The target is UPF0386 protein VF_0869 from Aliivibrio fischeri: MNISKQEQRVLHTLAMGGEIRRYLNEDGKLTEITCFTREGYGLSNCTMDTFKKLKNKKLISSKGGRPYRITPLGATSAQAQMNQR

The starting design is an 82-residue helical minibinder: MSEELKEQLKAVFNKYKDEYKAATSKESKKAVIKKILEEEKPLLTPEEYERRRKTVLEFAEMGKLKSIKHLMDVALSPVKNQ

Here is the predicted structure of the unmutated complex.
């Protein structure tokens, strides 16, 4: 599975306990996302494109509109990248 | 951050909640954010204030923080756990 450098940085944040929150407009349309660290810091560099790629690859998921969390596949993918020499 | 401080900061955001919702442009939202930052400034150490100011204004300049929920999520981080 090919994972870009930007995708890997986001996955690492999520593997450490972070999450991606979605922000909807009044019509229920997704307009913004923000990746938060475990400590609660919002990161300005997680783009909608990166979020969509991670979602499409099933490396992150959400239940019932809750924040996105890393999946088992995402954690495995993130750990494989961290172990490379 | 004490629980008292956490409630004081939330009260500042709640005070401006309706004004923020009514501010539809990037510039008007930034103006409301600046009012919030000035009101919370005496409640924070200079270091905490500058970090919060820098982060929130960075998001606002990018045209983000369209909802008060998003603003509070970014602005109240890190929030002292219980």
């Amino acid at each position: 599975m090919n994972i870009s450098k930007q995708e890997q940085r986001v996955l690492h944040t999520l593997a450490m306990g972070g999450e991606i929150r979605r922000y909807l407009n009044e019509d229920g349309k997704l307009t913004e996302i923000t990746c938060f660290t475990r400590e609660g810091y919002g990161l300005s560099n997680c783009t909608m494109d990166t979020f969509k790629k991670l979602k499409n690859k099933k490396l992150i998921s959400s239940k019932g509109g809750r924040p996105y969390r890393i999946t088992p596949l995402g954690a495995t993918s993130a750990q494989a990248q961290m172990n490379q020499r | 951050m004490s629980e008292e401080l956490k409630e004081q900061l939330k009260a500042v955001f709640n005070k401006y909640k309706d004004e923020y919702k009514a501010a539809t442009s990037k510039e008007s939202k930034k103006a409301v954010i600046k009012k919030i930052l000035e009101e919370e400034k005496p409640l924070l150490t200079p270091e905490e204030y500058e970090r919060r100011r820098k982060t929130v204004l960075e998001f606002a300049e990018m045209g983000k923080l369209k909802s008060i929920k998003h603003l509070m999520d970014v602005a109240l981080s890190p929030v002292k756990n219980q």

The site spans the target's strands, including Arg21, Tyr23, Glu32, Thr34 and Phe36, and its loops, chiefly the stretch from Arg38 to Ser44. Every structure and binding effect here is a model's computed judgment, not a measurement. Each mutant is made from and compared with the best design so far, called the reference.

What do D73Y in helix 4 and S77T in the following loop do?

Prediction: The modelled interaction gets much weaker, with no reliable placement of the binder. Binder Asp73 normally pairs with target Arg21 and hydrogen-bonds to target Tyr23, while binder Ser77 bonds to the target's Gly40 backbone. A bulky, neutral tyrosine cannot keep the salt bridge, though either mutation could be responsible.

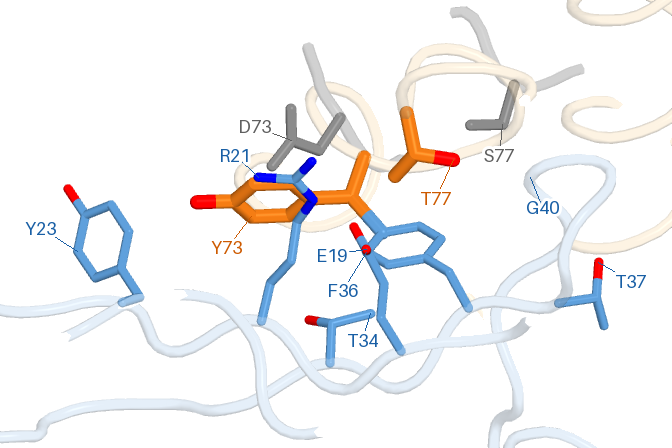
D73Y and S77T, with old side chains gray, new ones orange, and target residues including Arg21, Tyr23 and Gly40 blue. These views use one predicted model apiece and draw its polar contacts as dashes; the discussion ignores those that don't recur across predictions.

What if charges are preserved, with K64R in a loop and D73E in helix 4?

Prediction: This mutant underperforms in silico. Binder Arg64 adds a salt bridge to target Glu32 and more backbone hydrogen bonds, and binder Glu73 keeps the aspartate's partners. Binder Ser77 loses its bond to target Gly40, but the contacts do not clearly explain the decline.

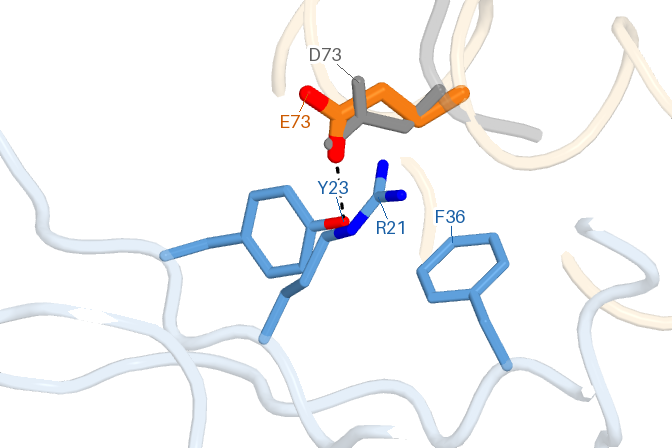
D73E beside target Arg21, Tyr23 and Phe36.

How about E7K in helix 1 and E40V in helix 2?

Prediction: The pair is predicted to improve binding and becomes the reference. Neither position has a lasting target contact before or after. Removing two negative charges might help overall electrostatics or the binder's fold, but that is conjecture.

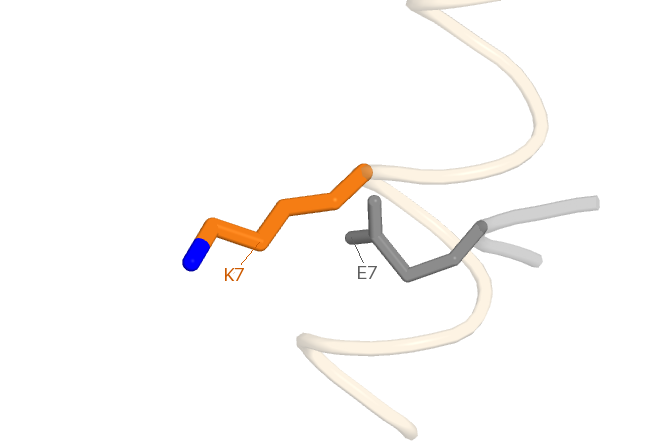
E7K, with no target residue near enough to draw.

What follows from E48N in helix 3 and P78Q in the C-terminal loop?

Prediction: The modelled interaction gets stronger, and both mutations are kept. Binder position 48 stays off the interface. Binder Pro78 only grazes target Glu39 and Gly40, whereas glutamine rests against them. Binder Leu65 and Lys66 also gain backbone hydrogen bonds to target Glu32. Replacing the rigid proline may let the binder settle differently, although its contribution is not isolated.

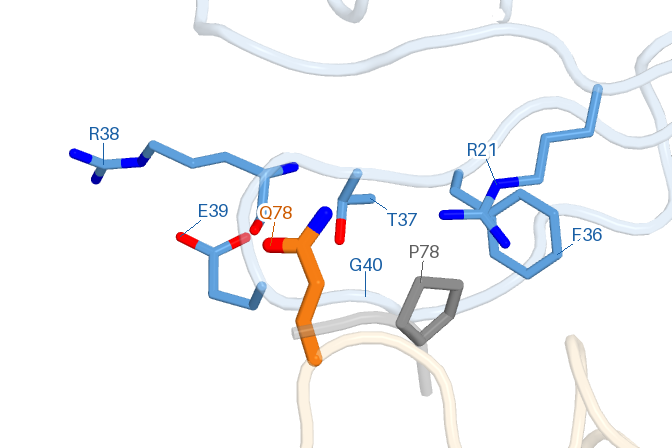
P78Q near target Arg38, Glu39 and Gly40.

Do the hydrophobic swaps V12I in helix 1 and L76V in helix 4 matter?

Prediction: The mutant outperforms the reference in silico and replaces it. Neither position steadily touches the target in either form, so the effect may come through the binder's internal packing. Binder Asp73 gains contact with target Phe36, while some contacts with target Gly42 and Ser44 fade.

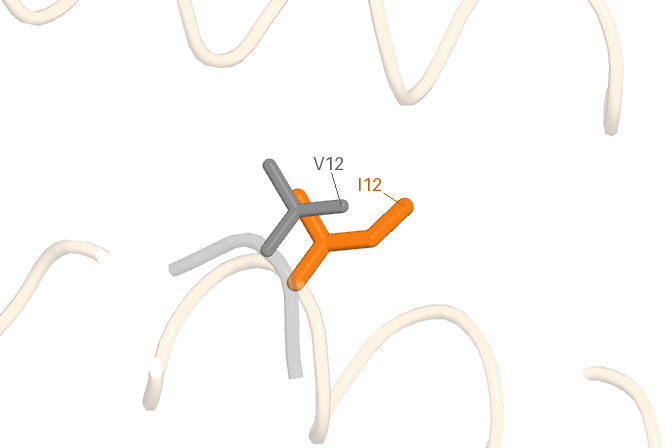
V12I, with no target residue within drawing range.

What happens with R51Q in helix 3 and the loop mutation K64R?

Prediction: Computed binding is essentially unchanged, so the reference stays. Binder Gln51 still leans on target Tyr41 and adds a hydrogen bond. Binder Arg64, unlike the loosely engaged lysine, pairs with target Glu32 and bonds to the target backbone at Ile33, Ser44 and Cys46. However, binder Leu65 and Lys66 let go of Glu32, possibly cancelling the gains.

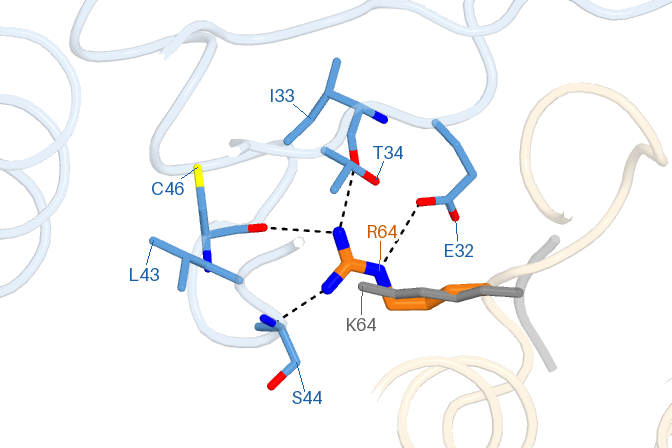
K64R among target Glu32, Ile33, Ser44 and Cys46.

What does extra positive charge do, through H70R in helix 4 and Q78K in the C-terminal loop?

Prediction: The mutant is less likely to bind, by the model, and is dropped. Binder Arg70 keeps the histidine's contacts with target Tyr23, Glu32 and Thr34 and adds a salt bridge to Glu32, which binder Leu65 and Lys66 again release. Binder Lys78 stays against target Gly40 and pairs with target Glu19, but approaches the positive target Arg69. Repulsion or the lost loop bonds could outweigh the new pairs.

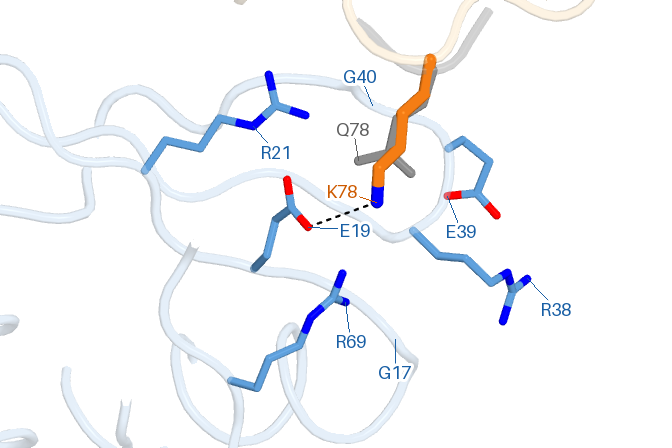
Q78K with target Glu19, Gly40 and Arg69.

How does the design respond to T55F in helix 3 and K69L in helix 4?

Prediction: These mutations are predicted to impair binding severely, and no dependable complex emerges. In the reference, binder Thr55 sits against target Gly42, while binder Lys69 only brushes target Tyr23. Packing against glycine means lying close to the backbone, so a phenyl ring may not fit, though this remains an inference.

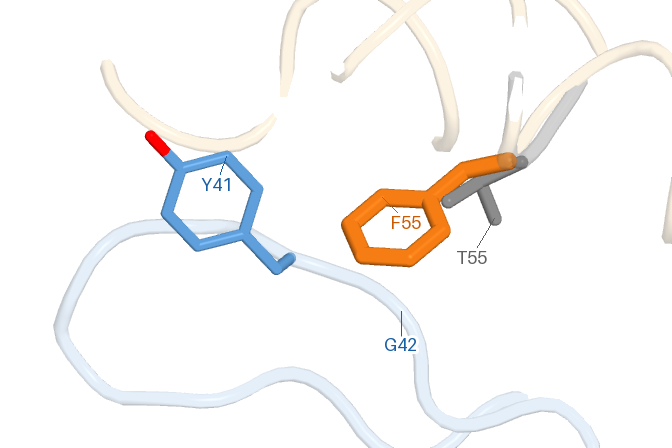
T55F next to target Tyr41 and Gly42.

And K69W in helix 4 with S77L in the loop beyond it?

Prediction: The modelled interaction holds about level, and neither mutation is adopted. Binder Trp69 hardly reaches target Tyr23, just like the lysine. Binder Leu77 extends the serine's contact with target Phe36 to Arg21 and Gly40. Gains may be offset as binder Gln78 leaves target Gly40 and binder Glu58 loses its bond to target Ser44.

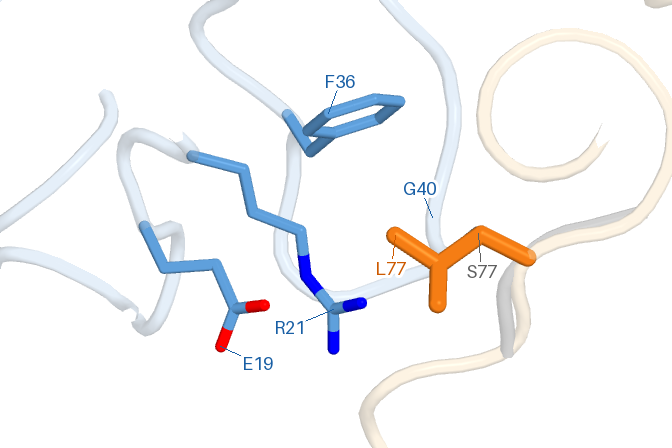
S77L near target Arg21, Phe36 and Gly40.

What comes of combining R52L in helix 3 with H70R in helix 4?

Prediction: The mutant underperforms badly in silico, and its docking is too uncertain to interpret. In the reference, binder Arg52 hydrogen-bonds to the target's Glu39 backbone and lies against target Tyr41. Leucine's side chain cannot make that bond, but losing binder His70 may matter too.

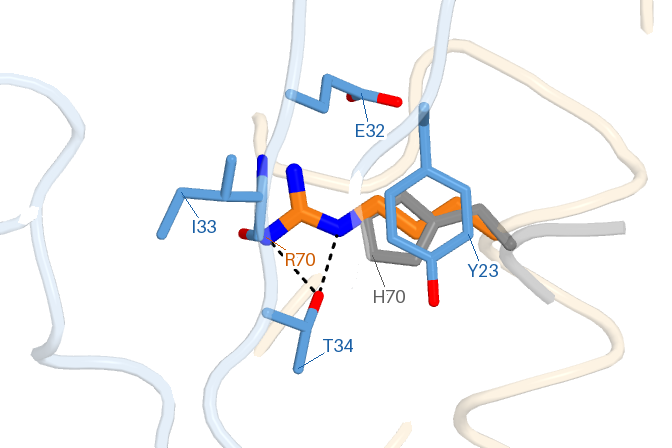
H70R with target Tyr23, Glu32, Ile33 and Thr34.

What if R52L is paired with K21Q in helix 1?

Prediction: Binding is far less likely, by the model. Binder Leu52 has no steady hold on the target, and binder Gln21 makes only a hydrogen bond to target Glu26, where lysine forms a salt bridge. Binder Asp73 and Val74 also lose contact with target Phe36. Both R52L mutants fare poorly, suggesting that the arginine matters without isolating it.

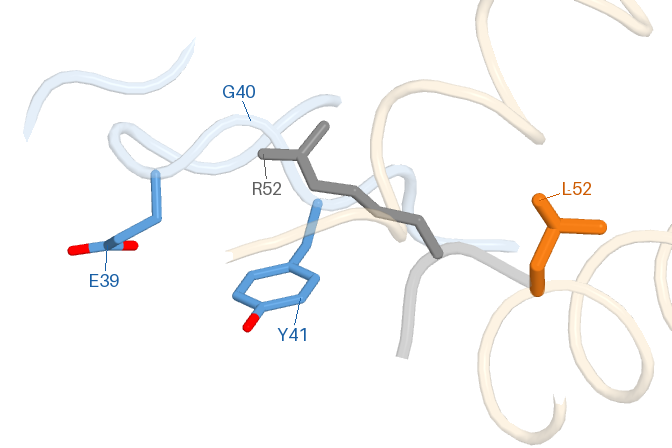
R52L near target Glu39, Gly40 and Tyr41.

What do H70R and V76F, both in helix 4, do together?

Prediction: The modelled interaction weakens sharply. Binder Phe76, like the valine, makes no lasting target contact. Binder Arg70 again pairs with target Glu32, but binder Lys21, Arg52 and Leu65 lose their links to target Glu26, Glu39 and Glu32, respectively. Either larger side chain might shift how the binder sits.

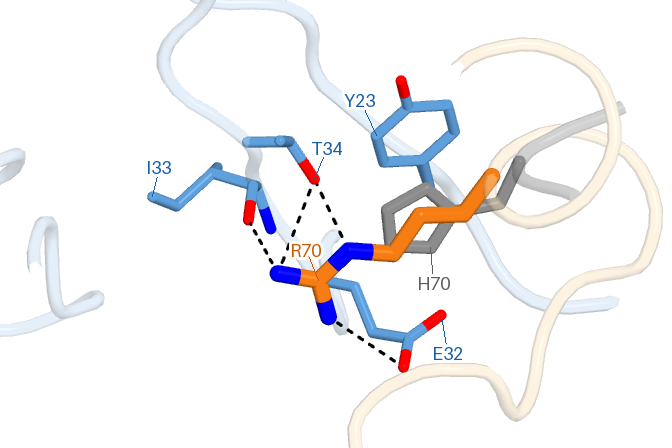
H70R beside target Tyr23, Glu32 and Thr34.

How does H70R fare alongside R51V in helix 3?

Prediction: It falls far below the reference in silico. Binder Val51 retains the arginine's contact with target Tyr41. Binder Arg70 forms its salt bridge to target Glu32, and binder Leu65 once more loses its backbone bond there. This recurring trade suggests that arginine competes with the binder's own loop for Glu32.

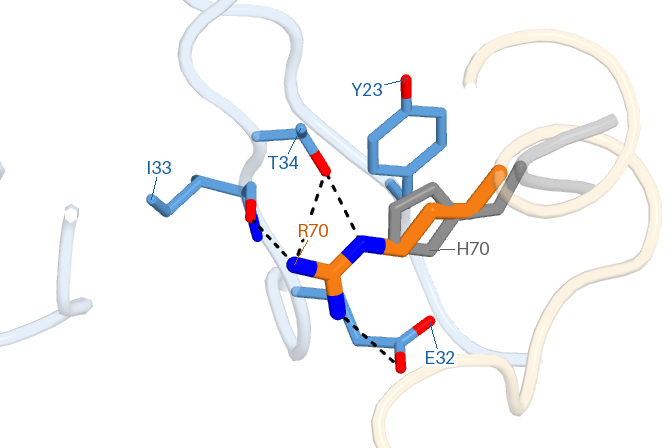
H70R and target residues Tyr23, Glu32, Ile33 and Thr34.

What is the effect of T55H in helix 3 with D73E in helix 4?

Prediction: The pair is expected to impair binding greatly. Binder His55 stays on target Gly42 and adds a bond to its backbone, while binder Arg52 loses its bond to target Glu39. Binder Glu73 keeps the polar links to target Arg21 and Tyr23 but no longer touches Phe36. Every larger residue tried at either position accompanies a decline, hinting at tight spacing.

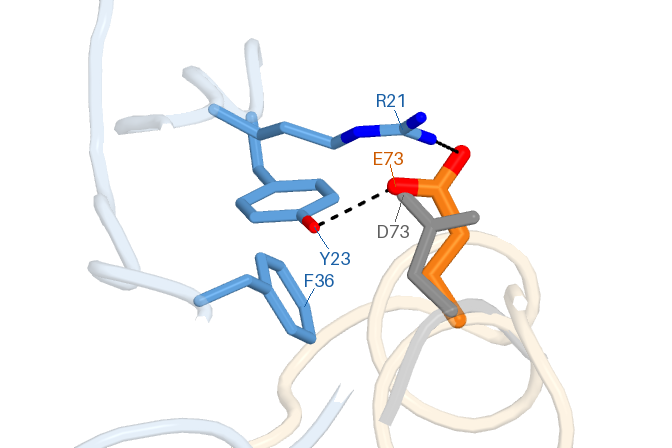
D73E with target Arg21, Tyr23 and Phe36.

What about R51V and F59K, both in helix 3?

Prediction: The modelled interaction gets weaker, and the reference stands. Binder Val51 still meets target Tyr41. Binder Phe59 covers target Thr34, Leu43 and Ser44, whereas lysine rests only against Thr34 and hydrogen-bonds to the Leu43 backbone. A flexible, charged chain probably covers this patch less well than a ring, though R51V may contribute.

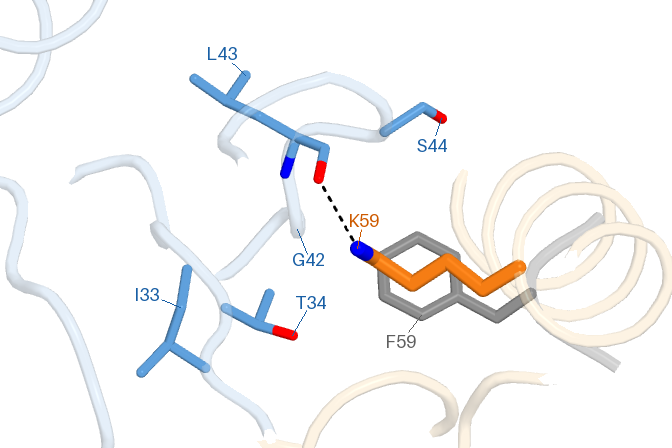
F59K near target Thr34, Leu43 and Ser44.

The best design carries E7K, V12I, E40V, E48N, L76V and P78Q, and far outperforms the start in silico, with a confidently modelled interface: MSEELKKQLKAIFNKYKDEYKAATSKESKKAVIKKILEEVKPLLTPENYERRRKTVLEFAEMGKLKSIKHLMDVAVSQVKNQ

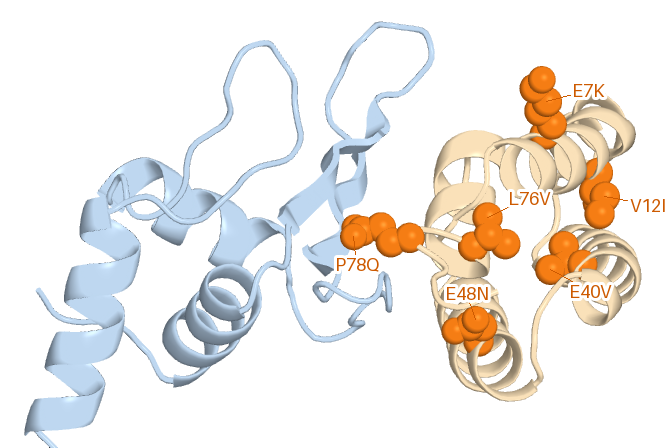
The final complex, with the target pale blue, the binder pale orange, and side chains that differ from the start as orange spheres.

So what does this target want? On the strands, the predictions favor a short acid at binder position 73, meeting target Arg21 and Tyr23, and histidine at binder position 70, bonding to target Thr34. Compact binder residues Val74 and Ser77 sit against target Phe36, though leucine appears tolerated at 77. The binder's backbone at Leu65 and Lys66 holds target Glu32.

Along the target's loops, the favored design puts binder Arg52 on target Glu39 and Tyr41, small binder Thr55 on target Gly42, and aromatic binder Phe59 over target Leu43. Neutral binder Gln78 meets target Gly40, and positive binder Lys21 pairs with target Glu26.

The predictions argue against larger residues at binder positions 55 and 73, arginine at 70, leucine at 52 and lysine at 59, although every mutation is tested with a partner. Added salt bridges do not guarantee better predicted binding, and five of the six retained mutations make no steady target contact. The model favors preserving the central contacts while tuning the binder around them.